The starting design is a nanobody of 116 residues, modelled against a bacterial metal-binding protein. It rests on a surface made mostly of loops, using all three of its complementarity-determining regions (CDRs) and part of its framework. All structures and outcomes here are computed, and none has been confirmed by measurement.

Target: MEPPKELEGHRFVGDKRIQRVHDLDSCAHEDVIGGICTSRSYATFGPDELREARNRGYKPAACCS

Starting design: QVQLVESGGGLVRTGGSLRLSCAASGSLSGMRAMKWYRQAPGLQREWIATINKFGYVGYASSVEGRFTGSRENEETVYLYLNNLEPEDTAVYYCEVHDYEVKKAYWGQGTQVTVSS

The two are predicted to dock like this:
């Protein structure tokens, strides 16, 4: 699996399919992250913070907490 | 700015072992996940392992059980390569992201060559 260029330099990635957010410093499951990118149903955040993801209705993913 | 340097590669026979190191120079702002990739000739770069900020390690299925990642500190991680096979021949890279400048940093890579 190639590095997902869409996520370069982003810490938080949201999975729009289930409204869960991954902290890429806490996540070791790159296959899961890659699956979010290939689904094309992902979000990045500005500001790149958990609080912003929560404000947009995302909850922390269980595999990253 | 962060610079990454991989080391520890070399030529080994099938069944051999190596320890790779990735050392960050410069100041990382806090603990970061650090990732290992490899690229074999003619193939795309392949994720191998991620060491998260707590030291927990996730592995690609192709290397799970044979490779072990570990974190020494904020700046240094290791990848232990055991039971090496010719298919493990590749340049091994480490990667870290800097969220302030929104950039990924890569080392120059370290060559691992496994002979039969």

Residues are numbered sequentially along each chain, without an antibody numbering scheme. The binder's R32, A33, K53 and Y99 gather around the target's D25, while binder K35 forms a salt bridge with target E30. CDR2 runs past the target's S26 and A28, and CDR3 covers its stretch from E8 to R11. Framework residues Y37, Q44, W47 and W106 meet the target's N-terminus. Each round alters the baseline, meaning the best binder so far, and is judged against it.

Round 1 combines A33N in CDR1 with D98S in CDR3. A33 lies against the target's D25 and hydrogen bonds to it through the backbone, while D98 only grazes target G9. With these changes, the predicted complex seems far more loosely bound, and both are discarded. No reliable pose emerges. Asparagine may crowd the space beside D25, but its effect cannot be separated from that of D98S.

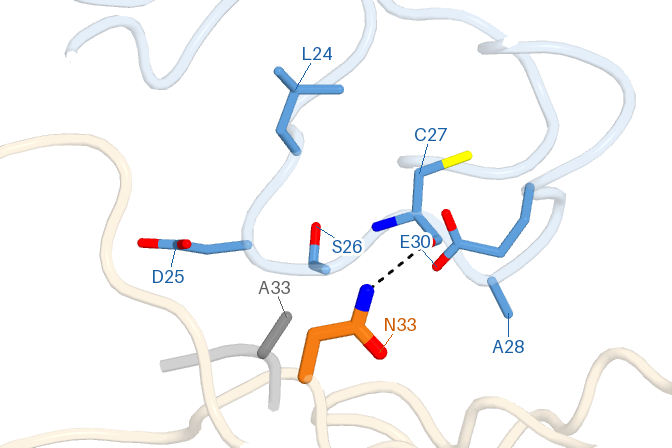
A33N near target L24, D25 and E30, with the old side chain in gray, the new one in orange and target residues in blue. Dashes in these pictures mark polar contacts in a single prediction; the text goes by what most predictions agree on, which may be fewer bonds.

Round 2 pairs R32Y with K103N. R32 in CDR1 forms a salt bridge with target D25, and K103 in CDR3 brushes target E8 and G9. The pair yields a binder expected to grip much less firmly than the baseline, so it is dropped. The variant cannot be placed with confidence. Removing two positive charges near acidic residues is a plausible cause, though either change could dominate.

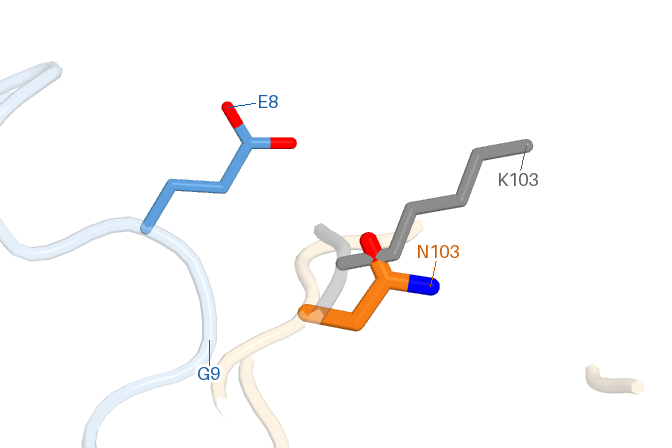
K103N beside target E8 and G9, with the variant overlaid on the earlier pose.

Round 3 tries Y99F in CDR3. The tyrosine lies across target G9, H10, R11 and D25 and hydrogen bonds to D25. Once Y99F is introduced, the modelled interaction weakens, and the starting design stays. Phenylalanine keeps most of the packing and reaches L24, but gives up G9 and the hydrogen bond. The missing hydroxyl probably explains the cost, although contacts also rearrange elsewhere, with binder A104 no longer resting against target E8.

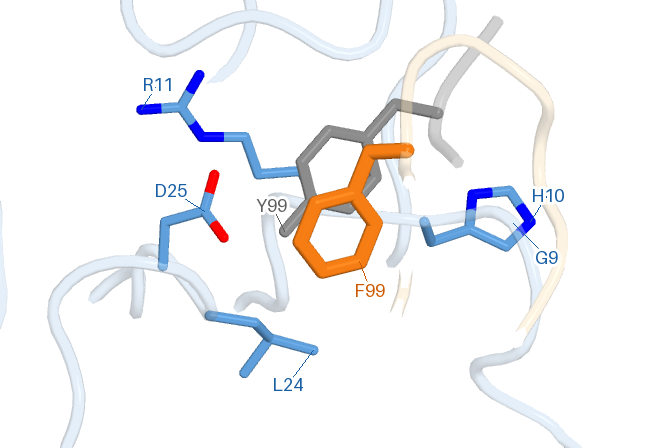
Y99F among target G9, H10, R11, L24 and D25.

Round 4 makes Y99F together with A104R, also in CDR3. Y99 has the contacts just described, and A104 touches target E8 and bonds to it through the backbone. With both changes, the computed complex seems more tightly bound, and this variant becomes the baseline. F99 sits as it does in round 3, while R104 lies against target P3 and E8 and hydrogen bonds to the backbone of P4. Binder R45 gains a salt bridge with target E2, though binder Y37 and Q44 lose hydrogen bonds. Since Y99F alone is unfavorable, the gain points to A104R, whose long side chain likely ties together parts of the target that alanine cannot span.

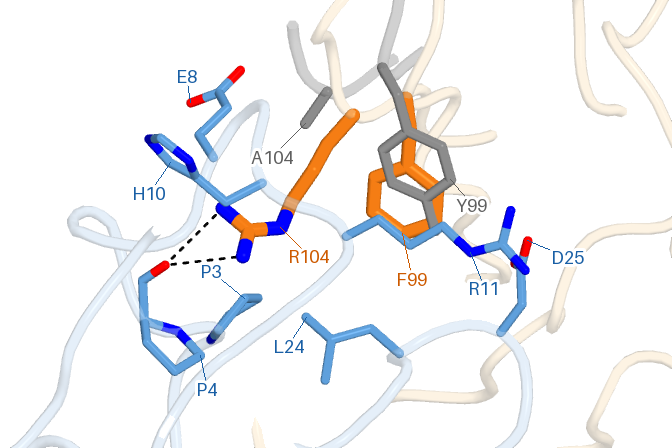
Y99F and A104R with target P3, P4, E8, H10, R11, L24 and D25.

Round 5 brings F54M and Y56F to CDR2. F54 skims target S26, and Y56 leans on target A28. The resulting binder is predicted to grip about as firmly as the baseline, which is retained. M54 has no lasting contact, and F56 still meets A28, suggesting that the ring at 56 serves this small nonpolar side chain without needing a hydroxyl.

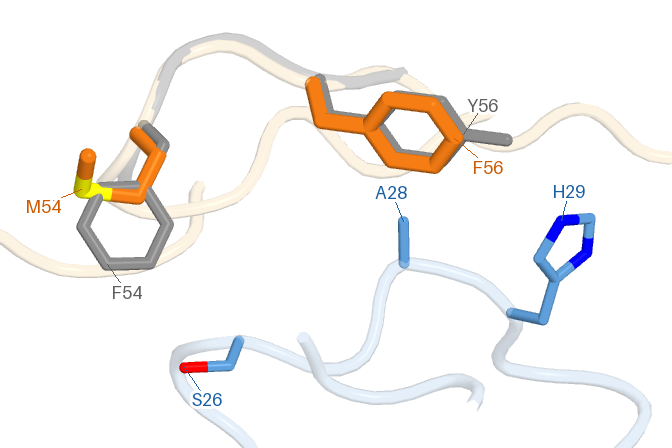
F54M and Y56F near target S26, A28 and H29.

Round 6 stays in CDR2 with N52S and G58W. N52 sits against target S26 and hydrogen bonds to its backbone, while G58 lightly touches A28. Once these are introduced, the predicted interaction weakens sharply, and neither is kept. There is no dependable pose to inspect. Serine may be too short to preserve the bond, or tryptophan too bulky for a glycine's place.

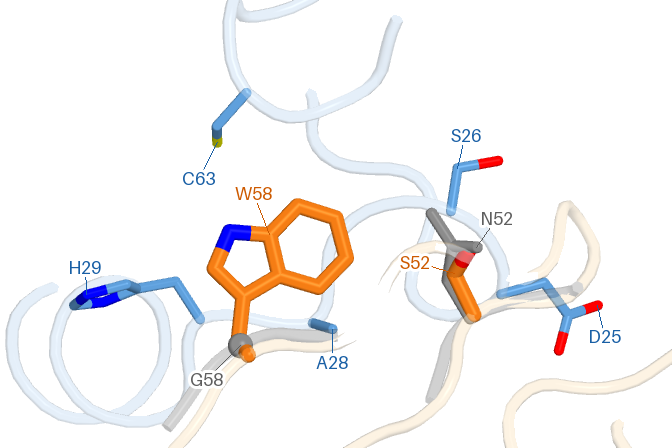
N52S and G58W with target D25, S26, A28, H29 and C63.

Round 7 combines F99L with R104V. F99 covers target H10, R11, L24 and D25, and R104 engages P3, P4 and E8. With this pair, the modelled complex seems much more loosely bound, so the baseline stands. The binder's placement becomes uncertain. Both replacements are smaller, and valine has no side-chain hydrogen bond donor, so lost contact at either site could be responsible.

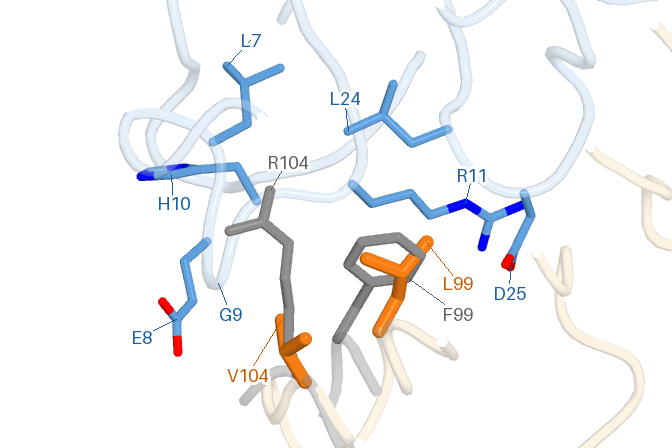
F99L and R104V beside target L7 through R11, L24 and D25.

Round 8 makes R104T alone, replacing the arginine that spans target P3 and E8 and bonds to P4. R104T yields a binder expected to hold the target far less firmly, and it is set aside. The pose shifts: T104 now meets target E2, and binder A33 loses its hold on D25. The reach of arginine thus appears to help position the whole binder, including a different loop.

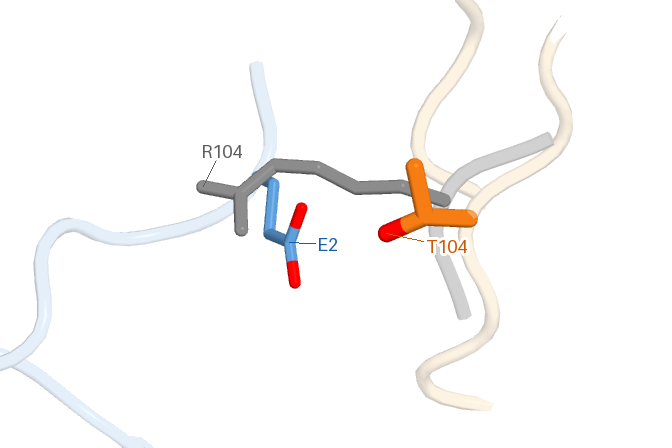
R104T near target E2, with the old binder overlaid on the new pose.

Round 9 tests F54Y, adding a hydroxyl to the ring that skims target S26. Once it is introduced, the computed interaction persists essentially unaltered, and F54 stays. Tyrosine makes the same glancing contact, so its hydroxyl presumably finds little to do at this edge of the interface.

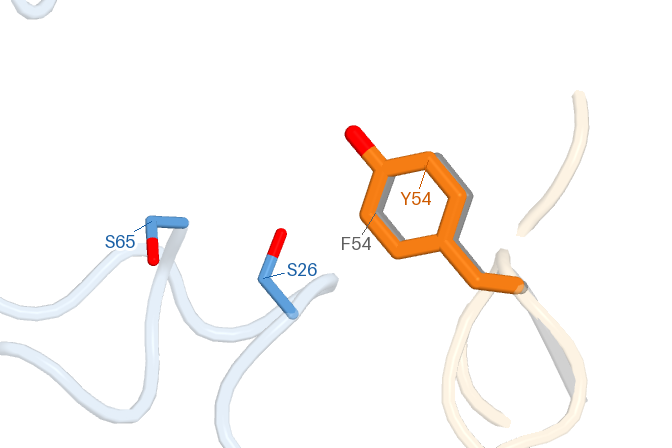
F54Y with target S26 and S65.

Round 10 couples T50S with F54W in CDR2. T50 rests on target A28, and F54 is only just in reach of S26. With these changes, the predicted complex seems more loosely bound, and both are left behind. S50 still touches A28, and W54 makes fuller contact with S26, so the contacts do not explain the decline. More contact is no guarantee of a better design.

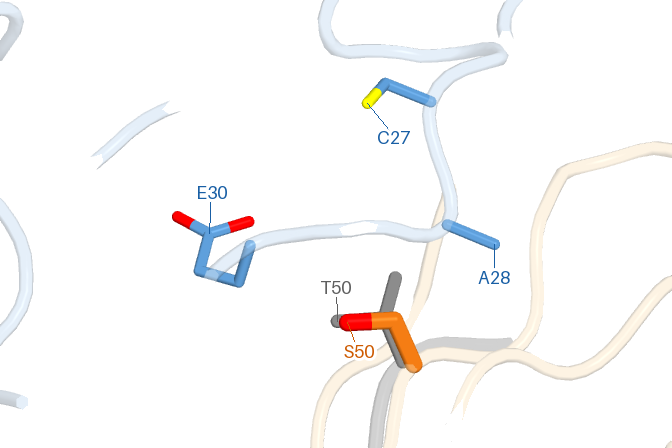
T50S near target C27, A28 and E30.

Round 11 introduces F99N, putting a small polar side chain where the ring covers target H10, R11, L24 and D25. This binder is predicted to grip much less firmly than the baseline and is rejected. N99 hydrogen bonds to D25 but packs only against R11, and binder A33 loses its backbone bond to D25. Read alongside round 3, this suggests that a hydrogen bond here can supplement a broad aromatic surface but cannot replace it.

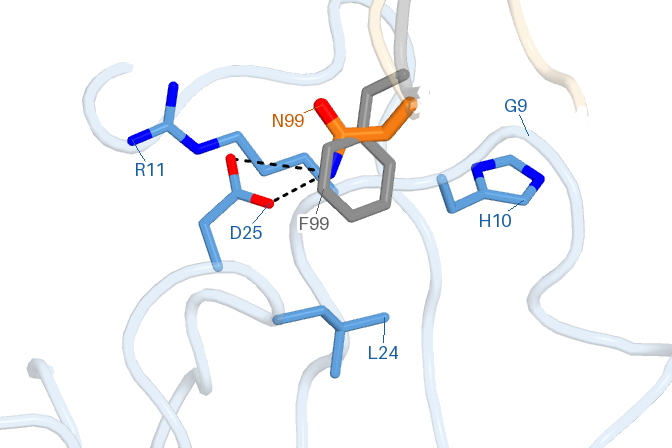
F99N among target G9, H10, R11, L24 and D25.

Round 12 makes R32N. The arginine pairs with target D25 but also lies near the target's positively charged R11. Once R32N is introduced, the modelled interaction weakens greatly, so R32 remains. Asparagine hardly reaches D25. The salt bridge is apparently worth more than any relief from repulsion by R11.

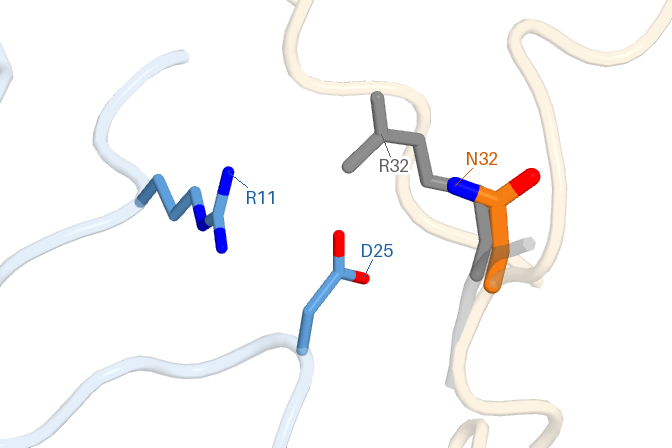
R32N with target R11 and D25.

Round 13 joins R32Y and R104S, replacing one arginine paired with target D25 and another that contacts P3, P4 and E8. With both, the computed complex seems far more loosely bound, and the baseline is unchanged. No trustworthy pose results. The blame cannot be divided, but the outcome agrees with rounds 8 and 12, where each arginine is replaced separately.

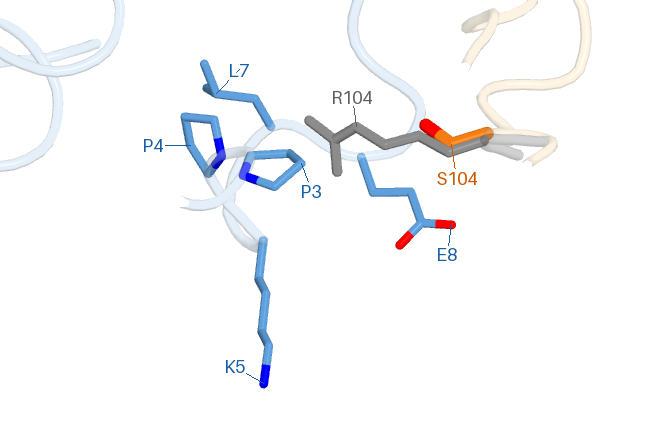
R104S near target P3, P4, K5, L7 and E8, with the variant overlaid on the earlier pose.

Round 14 tries K102N in CDR3, where the lysine lies against target G9. K102N yields a binder expected to grip far less firmly, and it is not adopted. N102 still meets G9, leaving the drop unexplained by contacts. Lost long-range attraction to acidic target residues such as E8 is one possibility.

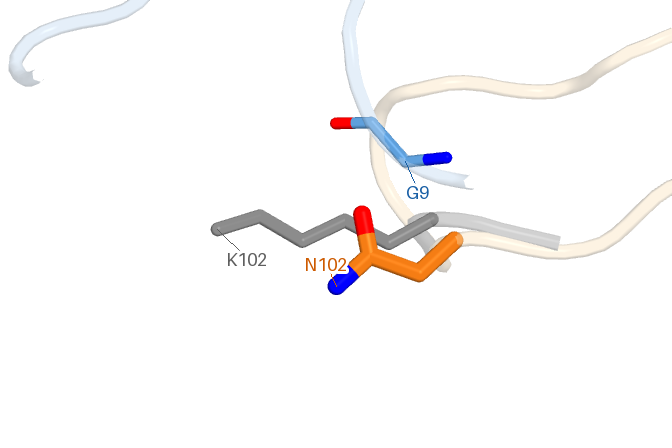
K102N beside target G9.

Round 15 makes K35R in CDR1, where lysine lies against target E30 and forms a salt bridge with it. Once K35R is introduced, the predicted interaction strengthens, and the change joins the baseline. R35 preserves both E30 contacts and adds a hydrogen bond to the backbone of target L24. Binder R45 and R104 also gain backbone hydrogen bonds to target E2 and E8, respectively. Arginine's branched tip likely helps by serving two partners while keeping the same charge.

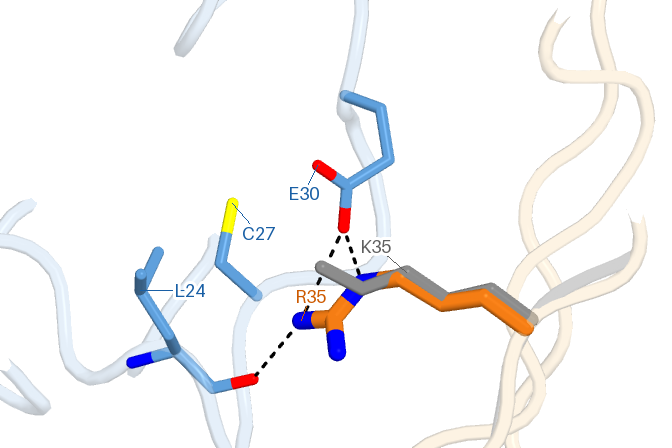
K35R with target L24, C27 and E30.

Round 16 tests A33F at the alanine that touches target D25 and bonds to it through the backbone. With A33F, the modelled complex seems much more loosely bound, and alanine is kept. No convincing pose is found. As may also be true of asparagine in round 1, a larger side chain probably prevents CDR1 from approaching D25 closely.

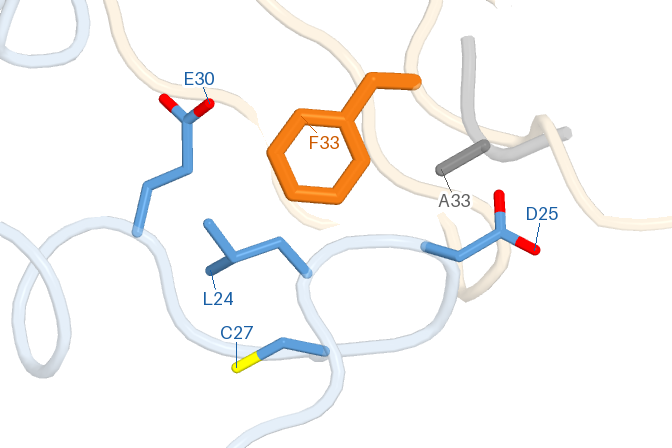
A33F near target L24, D25, C27 and E30.

The best design overall comes from round 15. It carries K35R, Y99F and A104R, has a confidently modelled interface, and is predicted to bind more tightly than the start.

Final design: QVQLVESGGGLVRTGGSLRLSCAASGSLSGMRAMRWYRQAPGLQREWIATINKFGYVGYASSVEGRFTGSRENEETVYLYLNNLEPEDTAVYYCEVHDFEVKKRYWGQGTQVTVSS

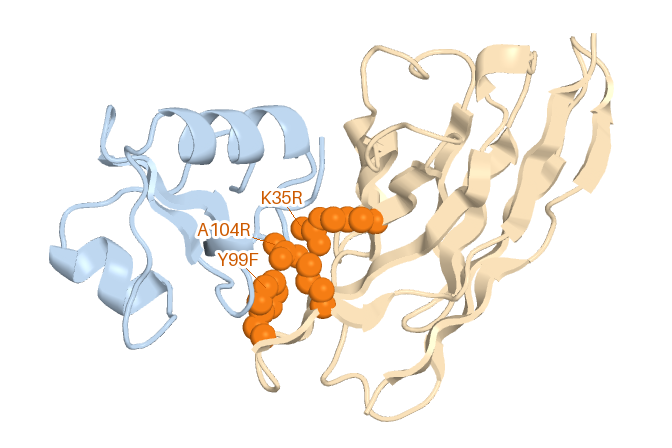
The whole final complex, with the target in pale blue, the binder in pale orange and the side chains from K35R, Y99F and A104R as orange spheres.

Against this target, the predictions favor long, positively charged side chains facing its acidic residues: binder R32 at D25, R35 at E30, R104 at E8 and framework R45 at E2. All four form salt bridges in the final model, although position 45 is never varied. Arginine seems especially useful at 35 and 104, where it also reaches the target's backbone. Binder position 99 calls for an aromatic ring over target H10, R11 and D25. Phenylalanine is carried forward there, but tyrosine fares better in the starting design and is untested alongside R104.

The predictions also favor keeping the binder's small A33 and its K102 and, less certainly, leaving T50, N52 and G58 alone. Positions 54 and 56 tolerate some similar side chains without a clear gain. The changes to avoid are adding bulk at 33, giving up the ring at 99, and trading the basic residues at 32, 102 or 104 for shorter neutral ones.